Q: The target is a response regulatory domain-containing protein from Bacteroidota, possibly just one domain of it.

Target sequence: MVLIDDDSLTNIINKRIIQMVNTTIEVVVFTDIEAAEIFLKTADQSGDYLILLDVNFPFSSGWEFLENYQQFHIQSKVIVLSSSIDTYDRDKARKYSMVVDYITKPLSLEMVKEMLYA

Starting minibinder: MRRRRRRRRRRRRRRRRRRRRRRRELKRLLRELEAQVMALIKMLEIIERRFRRGGGGSKAREKAIDAFLVPIQRLIEEVRQVQRELLELEREEA

Here is the predicted structure of the unmutated complex.
């Protein structure tokens, strides 16, 4: 799984939650969109990743990652994480074909099981 | 004329001192909140290990862990709020 979120504490807890569901899952963490794009451009050759994307970055937008997705030949599925209040962001996420789900924070064990095993 | 210039200089100095004090206060608060988050994550790990060993139903384990996640994630949001305030203060100083 690939976590893309500028909040390092959120990444720590989300990585831990994922590992509590399945300890064998490798979790790669990025706090910077450009770093994540560089990694996935070379590593994502067959869509073998699941990308958890927070769209709320202070100096850029996680939406920028989705706009660049096809340009970098990224093929993996994206799940958008956002606050529960912003229904506009949910509708916006639906316009991107690579986005397979929109999940409101906080992340739970049940949500992670649904992502991995549904 | 001279009195007015001295009052403006005093007001600017007071504003600078208030901003520096607030910045120090926010940095201290940030460190305390981050430490609390990390301590709670450690406790979550201990709780998860105990349920794994205790053989309680997987649903009971999941329910307990998810309930414990709520205060952790509330503290993380407080950290984010403090970080946003610090960023705003730094922009004002520039």
């Amino acid at each position: 799984m690939v976590l893309i979120d500028d909040d390092s504490l959120t990444n720590i807890i989300n990585k831990r939650i994922i590992q509590m569901v399945n300890t064998t899952i490798e979790v790669v963490v990025f706090t910077d969109i450009e770093a994540a794009e560089i990694f996935l451009k070379t590593a994502d050759q067959s869509g073998d990743y699941l990308i958890l994307l927070d769209v709320n970055f202070p100096f850029s937008s996680g939406w920028e990652f989705l706009e660049n997705y096809q340009q970098f030949h990224i093929q993996s599925k994206v799940i958008v994480l956002s606050s529960s209040i912003d229904t506009y962001d949910r509708d916006k996420a639906r316009k991107y074909s690579m986005v397979v789900d929109y999940i409101t924070k906080p992340l739970s064990l049940e949500m992670v099981k649904e992502m991995l095993y549904a | 004329m001279r009195r007015r210039r001295r009052r403006r200089r005093r007001r600017r100095r007071r504003r600078r001192r208030r901003r520096r004090r607030r910045r120090r206060e926010l940095k201290r608060l940030l460190r305390e909140l981050e430490a609390q988050v990390m301590a709670l994550i450690k406790m979550l790990e201990i709780i998860e290990r105990r349920f794994r060993r205790g053989g309680g139903g997987s649903k009971a384990r999941e329910k307990a862990i998810d309930a414990f996640l709520v205060p952790i994630q509330r503290l993380i949001e407080e950290v984010r709020q403090v970080q946003r305030e610090l960023l705003e203060l730094e922009r004002e100083e520039a």

A: All structures and effects here come from computed predictions, not measurements.

Q: The first mutant carries Q73E and I76V on the binder's second helix, where Q73 rests against target P106 and I76 against target L9. True or false: these edits would favor binding.

A: False; they are predicted to disfavor it, and the mutant has no reliable docked position. Adding a charge beside proline or trimming a hydrophobic contact could each be responsible. The starting design remains the parent sequence.

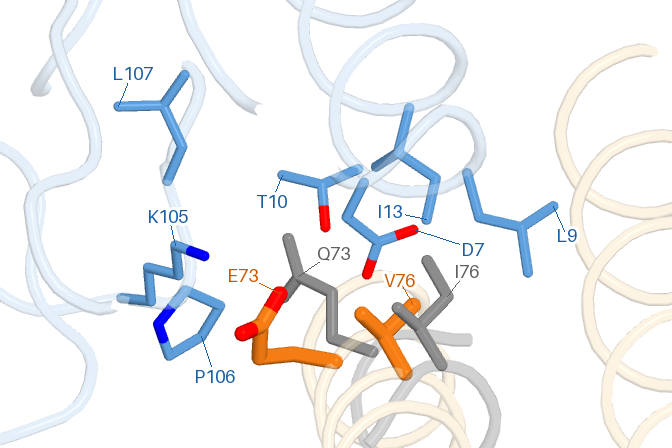
Q73E and I76V near target L9, I13 and P106, with old side chains gray, new ones orange and target residues blue. Throughout, dashed lines are the polar contacts of just the one model drawn; the text counts only contacts that most of the models share.

Q: Take R23I and E45D on the first helix. R23 has no lasting target contact, while E45 lies against target R16 and forms a salt bridge with it. Assess whether the pair damages binding.

A: It doesn't; predicted binding improves, and this becomes the parent sequence. I23 makes no contact either. D45 keeps the salt bridge, and binder I41 now touches target R16. The shorter acid may let the helix settle more snugly, though R23I could contribute too.

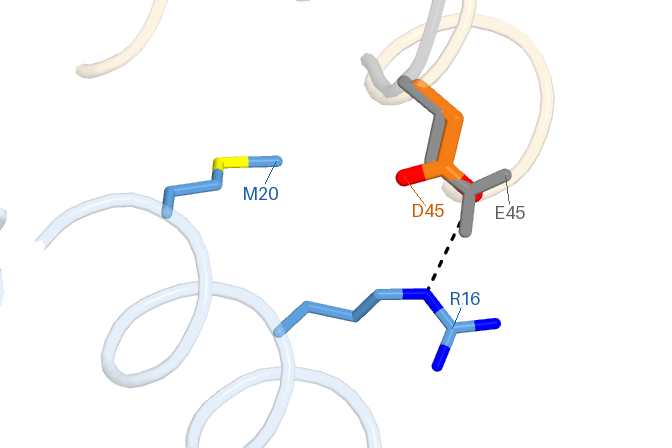
E45D beside target R16 and M20.

Q: What is the expected outcome of E48Y with S58Y? Binder E48 sits against target M20, and S58 only grazes target K113.

A: Diminished binding is predicted, so both are dropped. Y48 touches target M20 and hydrogen-bonds to its backbone, but Y58 finds no partner, and binder I65 loses M20. The bulky rings may disturb the packing there.

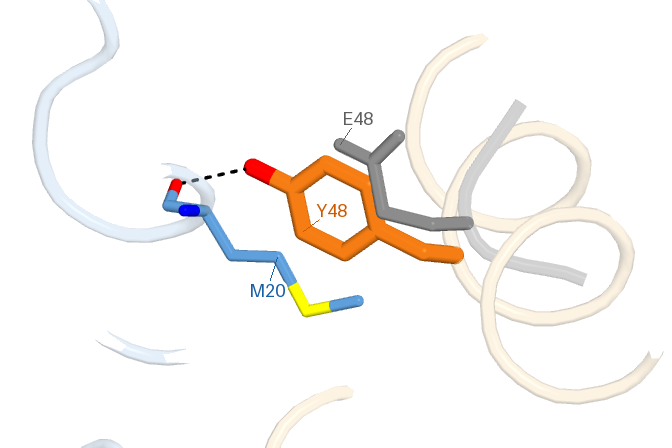
E48Y next to target M20.

Q: Binder D45 pairs with target R16, and I76 lies against target L9 and I13. Would D45E with I76G hurt how the binder sticks?

A: Yes, it's predicted to hurt badly, leaving no trustworthy binding arrangement. Glycine removes a hydrophobic side chain and tends to destabilize helices. Since the starting design docks with E45, I76G is the likelier culprit, though it isn't tested alone.

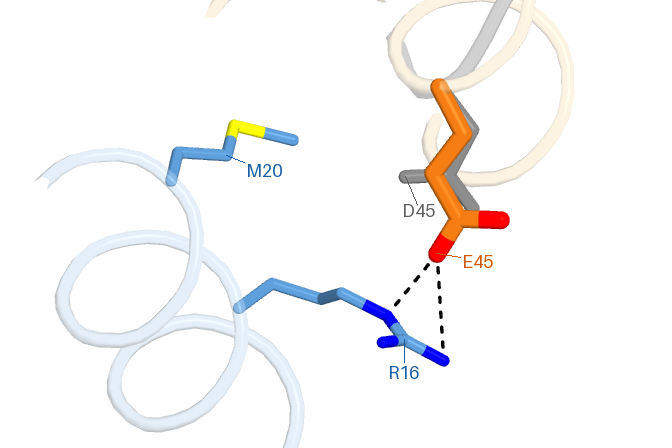
D45E with target R16 and M20.

Q: Neither R4 nor F51, both in the binder's first helix, holds a steady contact with the target. Is the effect of R4H with F51L on affinity positive, negative or null?

A: Positive in the prediction, and both join the parent sequence. H4 and L51 also make no steady contact, so the interface doesn't explain the gain.

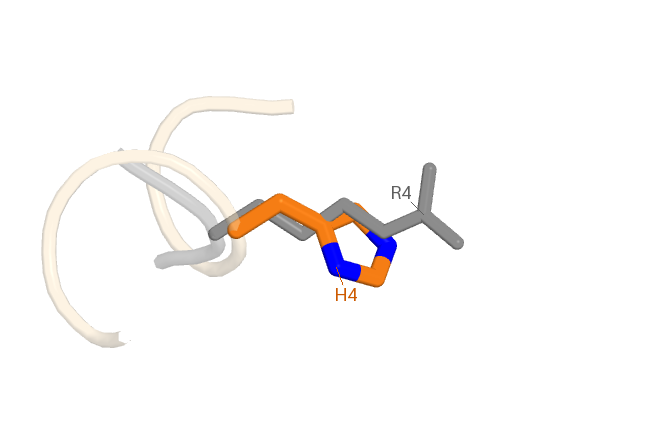
R4H, with the old binder overlaid on the new pose and no target residue near enough to draw.

Q: Binder I41 touches target I12 and R16, and V79 touches target L9. True or false: I41F with V79H would favor binding.

A: True, as modelled, and both are kept. F41 covers target I12 and I13 and makes a backbone hydrogen bond to R16, while H79 stays on L9. Binder Q73 gains target I13, I76 gains T10, and R84 forms a salt bridge with D6, although binder L69 leaves I13. The aromatic ring plausibly covers this hydrophobic helix face better, but the edits share the credit.

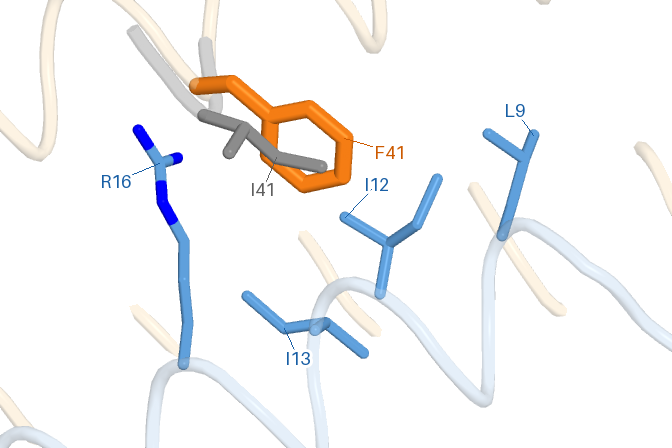
I41F among target L9, I12, I13 and R16.

Q: Binder Q73 now touches target I13 and P106 and hydrogen-bonds to the L107 backbone; E92 has no stable contact. Assess whether Q73H with E92D damages binding.

A: It doesn't; predicted binding is stable, and the parent sequence stays. H73 reproduces glutamine's contacts, probably because it offers similar reach and a hydrogen-bonding nitrogen. D92 remains uninvolved.

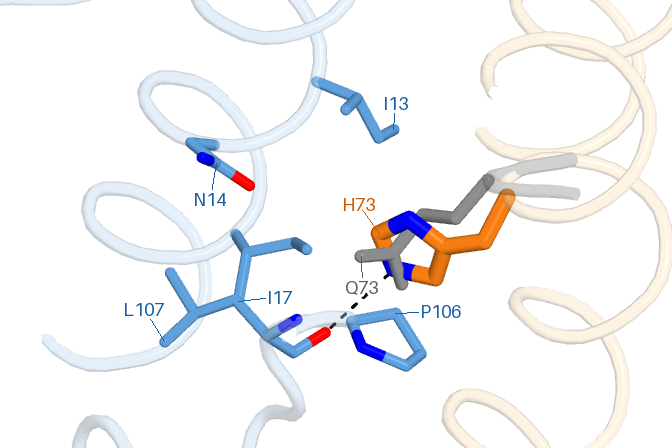
Q73H near target I13, P106 and L107.

Q: What is the expected outcome of R80K with R84H? Binder R80 touches target D7 and forms a salt bridge with D54, near the like-charged K105. R84 pairs with target D6, and both arginines hydrogen-bond to the target's N56 backbone.

A: Binding is predicted to improve, and both enter the parent sequence. K80 forms salt bridges with target D5, D6 and D54 and keeps the N56 bond. H84 hydrogen-bonds to D6 and lies against N56, F57 and P58. Lysine's compact charged tip may suit the acidic cluster, while histidine gives the neighboring loop a flat surface to rest on.

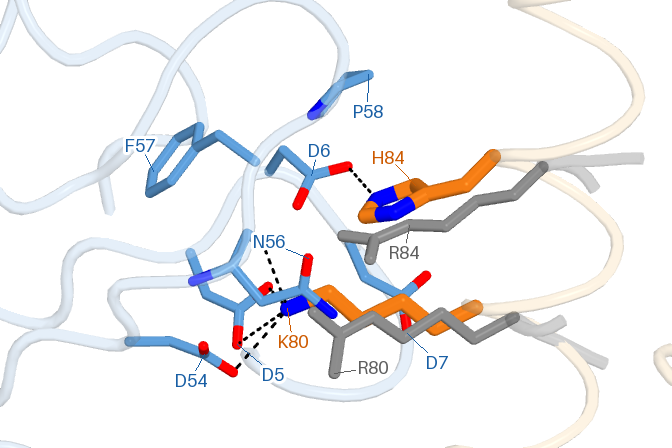
R80K and R84H at target D5, D6, D7, D54, N56, F57 and P58.

Q: Binder E48 now pairs with target R16 and touches M20. Q73 contacts target I13, P106 and L107, including its backbone bond. Would E48Q with Q73H hurt?

A: Yes, it's predicted to hurt, so neither is kept. Q48 retains target M20 but loses the salt bridge, while H73 again preserves glutamine's contacts. That points toward the missing charge, although binder V70 and E77 also lose their packing against target P106 and S83.

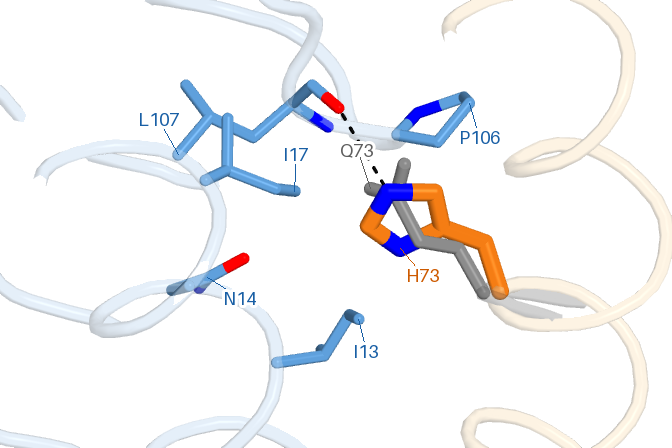
Q73H shown with target I13, I17, P106 and L107.

Q: Binder F41 covers target I12 and I13, and R91 leans on target F59. Is the effect of F41I with R91K positive, negative or null?

A: Strongly negative for predicted affinity. I41 reaches only target I13, K91 lets go of F59, and binder L44 and E48 lose target R16. Both edits remove a broad, flat group, which may loosen the interface at two separate places.

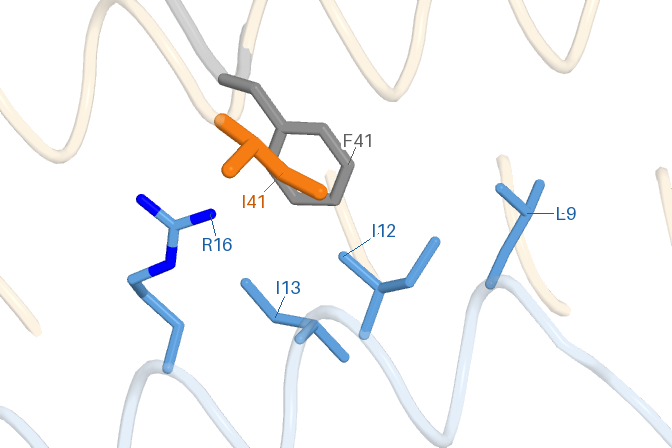
F41I by target I12, I13 and R16.

Q: Consider Q73N with E88D. Binder Q73 spans target I13, P106 and L107, whereas E88 just brushes target F59. True or false: this would favor binding.

A: False; the prediction disfavors it. D88 still skims target F59, but N73 keeps only P106. Asparagine is probably too short to reach the L107 backbone, as glutamine and histidine both do.

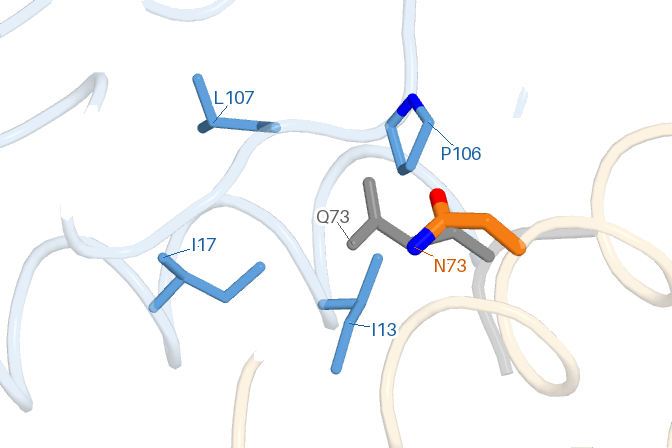
Q73N near target I13, P106 and L107.

Q: Binder D45 pairs with target R16. H84 hydrogen-bonds to target D6 and nestles against N56, F57 and P58. Assess whether D45E with H84K damages binding.

A: It does; computed binding suffers greatly. K84 holds no steady contact, suggesting that a flexible positive chain cannot replace the ring. E45 keeps its salt bridge, but binder L44 and E48 lose target R16 and F41 shifts off I12, so both sites may contribute.

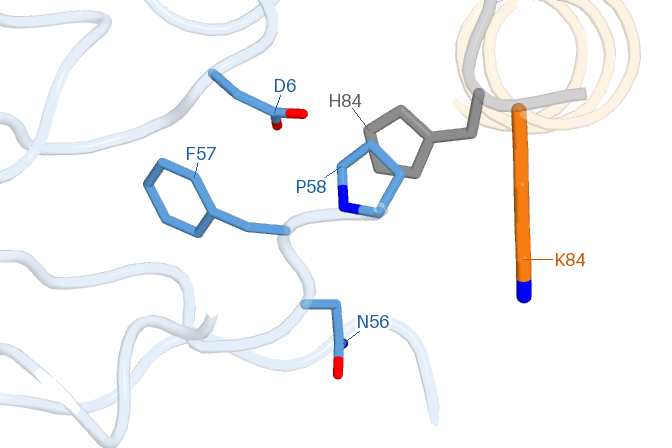
H84K beside target D6, N56, F57 and P58.

Q: What is the expected outcome of E62N with L69I? Binder E62 touches target L109 and pairs with K113, close to the like-charged E110. L69 touches target I17.

A: Binding is expected to stay about the same, so the parent sequence stands. N62 keeps target L109, and I69 keeps I17. Losing the attraction to K113 may be offset by relief from the repulsion with E110.

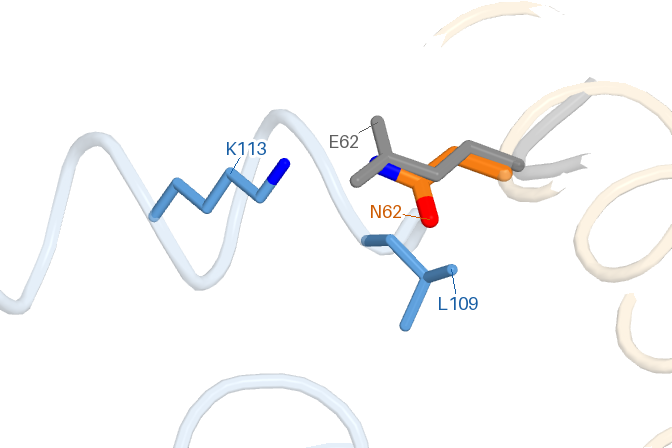
E62N with target L109 and K113.

Q: Binder D45 has its salt bridge to target R16, while K80 engages target D5, D6, D54 and the N56 backbone. Would D45Q with K80R hurt?

A: Yes, it's predicted to hurt a great deal. Q45 makes only glancing contact with target R16 and M20, and binder L44 and E48 lose R16 too. R80 still pairs with the target's aspartates but misses N56. Since arginine appears at 80 in earlier parent sequences, the lost charge at 45 may matter more, but the edits aren't separated.

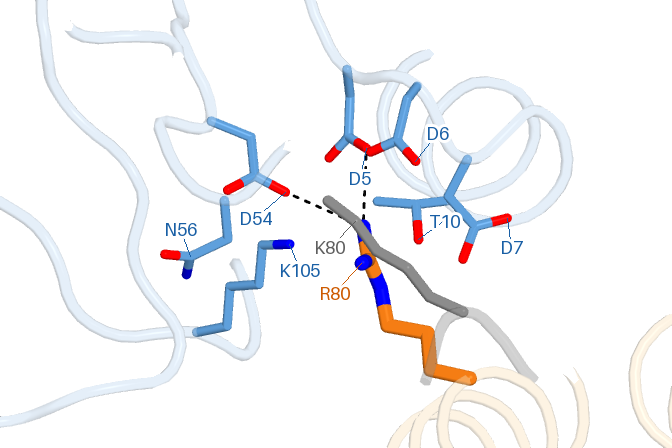
K80R among target D5, D6, D7, D54, N56 and K105.

Q: Take K80Y with L87M. Binder K80 sits in that aspartate cluster, and L87 rests on target P58 and F59. Is the effect positive, negative or null?

A: Sharply negative in the model. Y80 merely grazes target D6, D7 and P58, and M87 keeps only F59. A neutral ring cannot balance the clustered acids, which probably accounts for much of the loss.

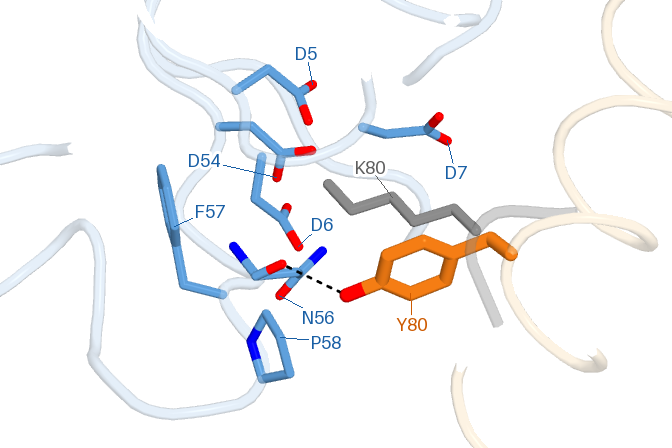
K80Y at target D5, D6, D7, D54 and P58.

Q: Binder R2 makes no consistent target contact, while E77 hydrogen-bonds to target S83 and pairs with K105. True or false: R2P with E77A would favor binding.

A: False; predicted binding is essentially unaffected, and neither is adopted. P2 and A77 have no steady partners. The polar contacts of E77 appear dispensable, perhaps because they gain little over contact with water.

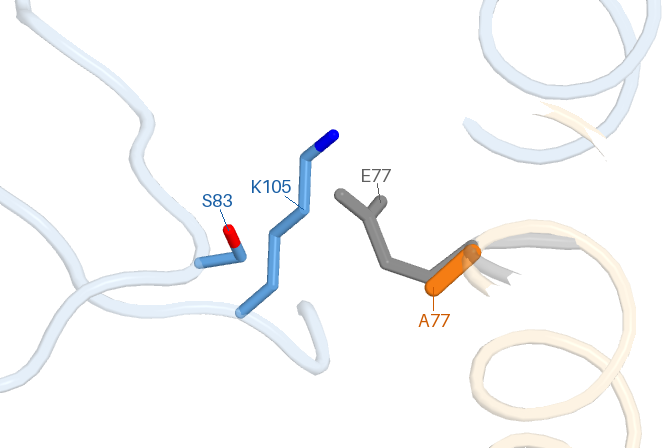
E77A beside target S83 and K105.

Q: Which design comes out best overall?

A: The one carrying R4H, R23I, I41F, E45D, F51L, V79H, R80K and R84H. It has a confidently modelled interface and is predicted to bind far better than the starting design.

Final sequence: MRRHRRRRRRRRRRRRRRRRRRIRELKRLLRELEAQVMALFKMLDIIERRLRRGGGGSKAREKAIDAFLVPIQRLIEEHKQVQHELLELEREEA

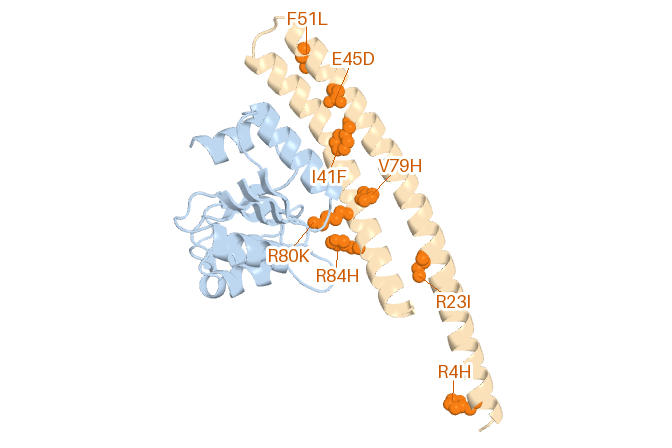
The whole final complex, with the target pale blue, the binder pale orange and side chains that differ from the start as orange spheres.

Q: What does this target want from a binder?

A: The predictions favor hydrophobic cover over the target helix bearing L9, I12, I13 and I17, supplied by an aromatic ring at binder 41, isoleucine at 76, and leucine or isoleucine at 69. Beside that patch, they favor acids at binder 45 and 48 facing target R16, preferably aspartate at 45. Binder 73 needs a polar side chain long enough to reach the target's L107 backbone, with glutamine the safer choice.

The target's aspartate cluster calls for a positive charge at binder 80, preferably lysine. Along the target loop from N56 to F59, the favored set is histidine at binder 84, leucine at 87 and arginine at 91. Binder 62 and 77 appear tolerant.

Because the edits come in pairs, individual assignments are inferences. With that caveat, the predictions argue against shrinking binder 41, 73 or 76, neutralizing 45, 48 or 80, and replacing the ring at 84 with lysine.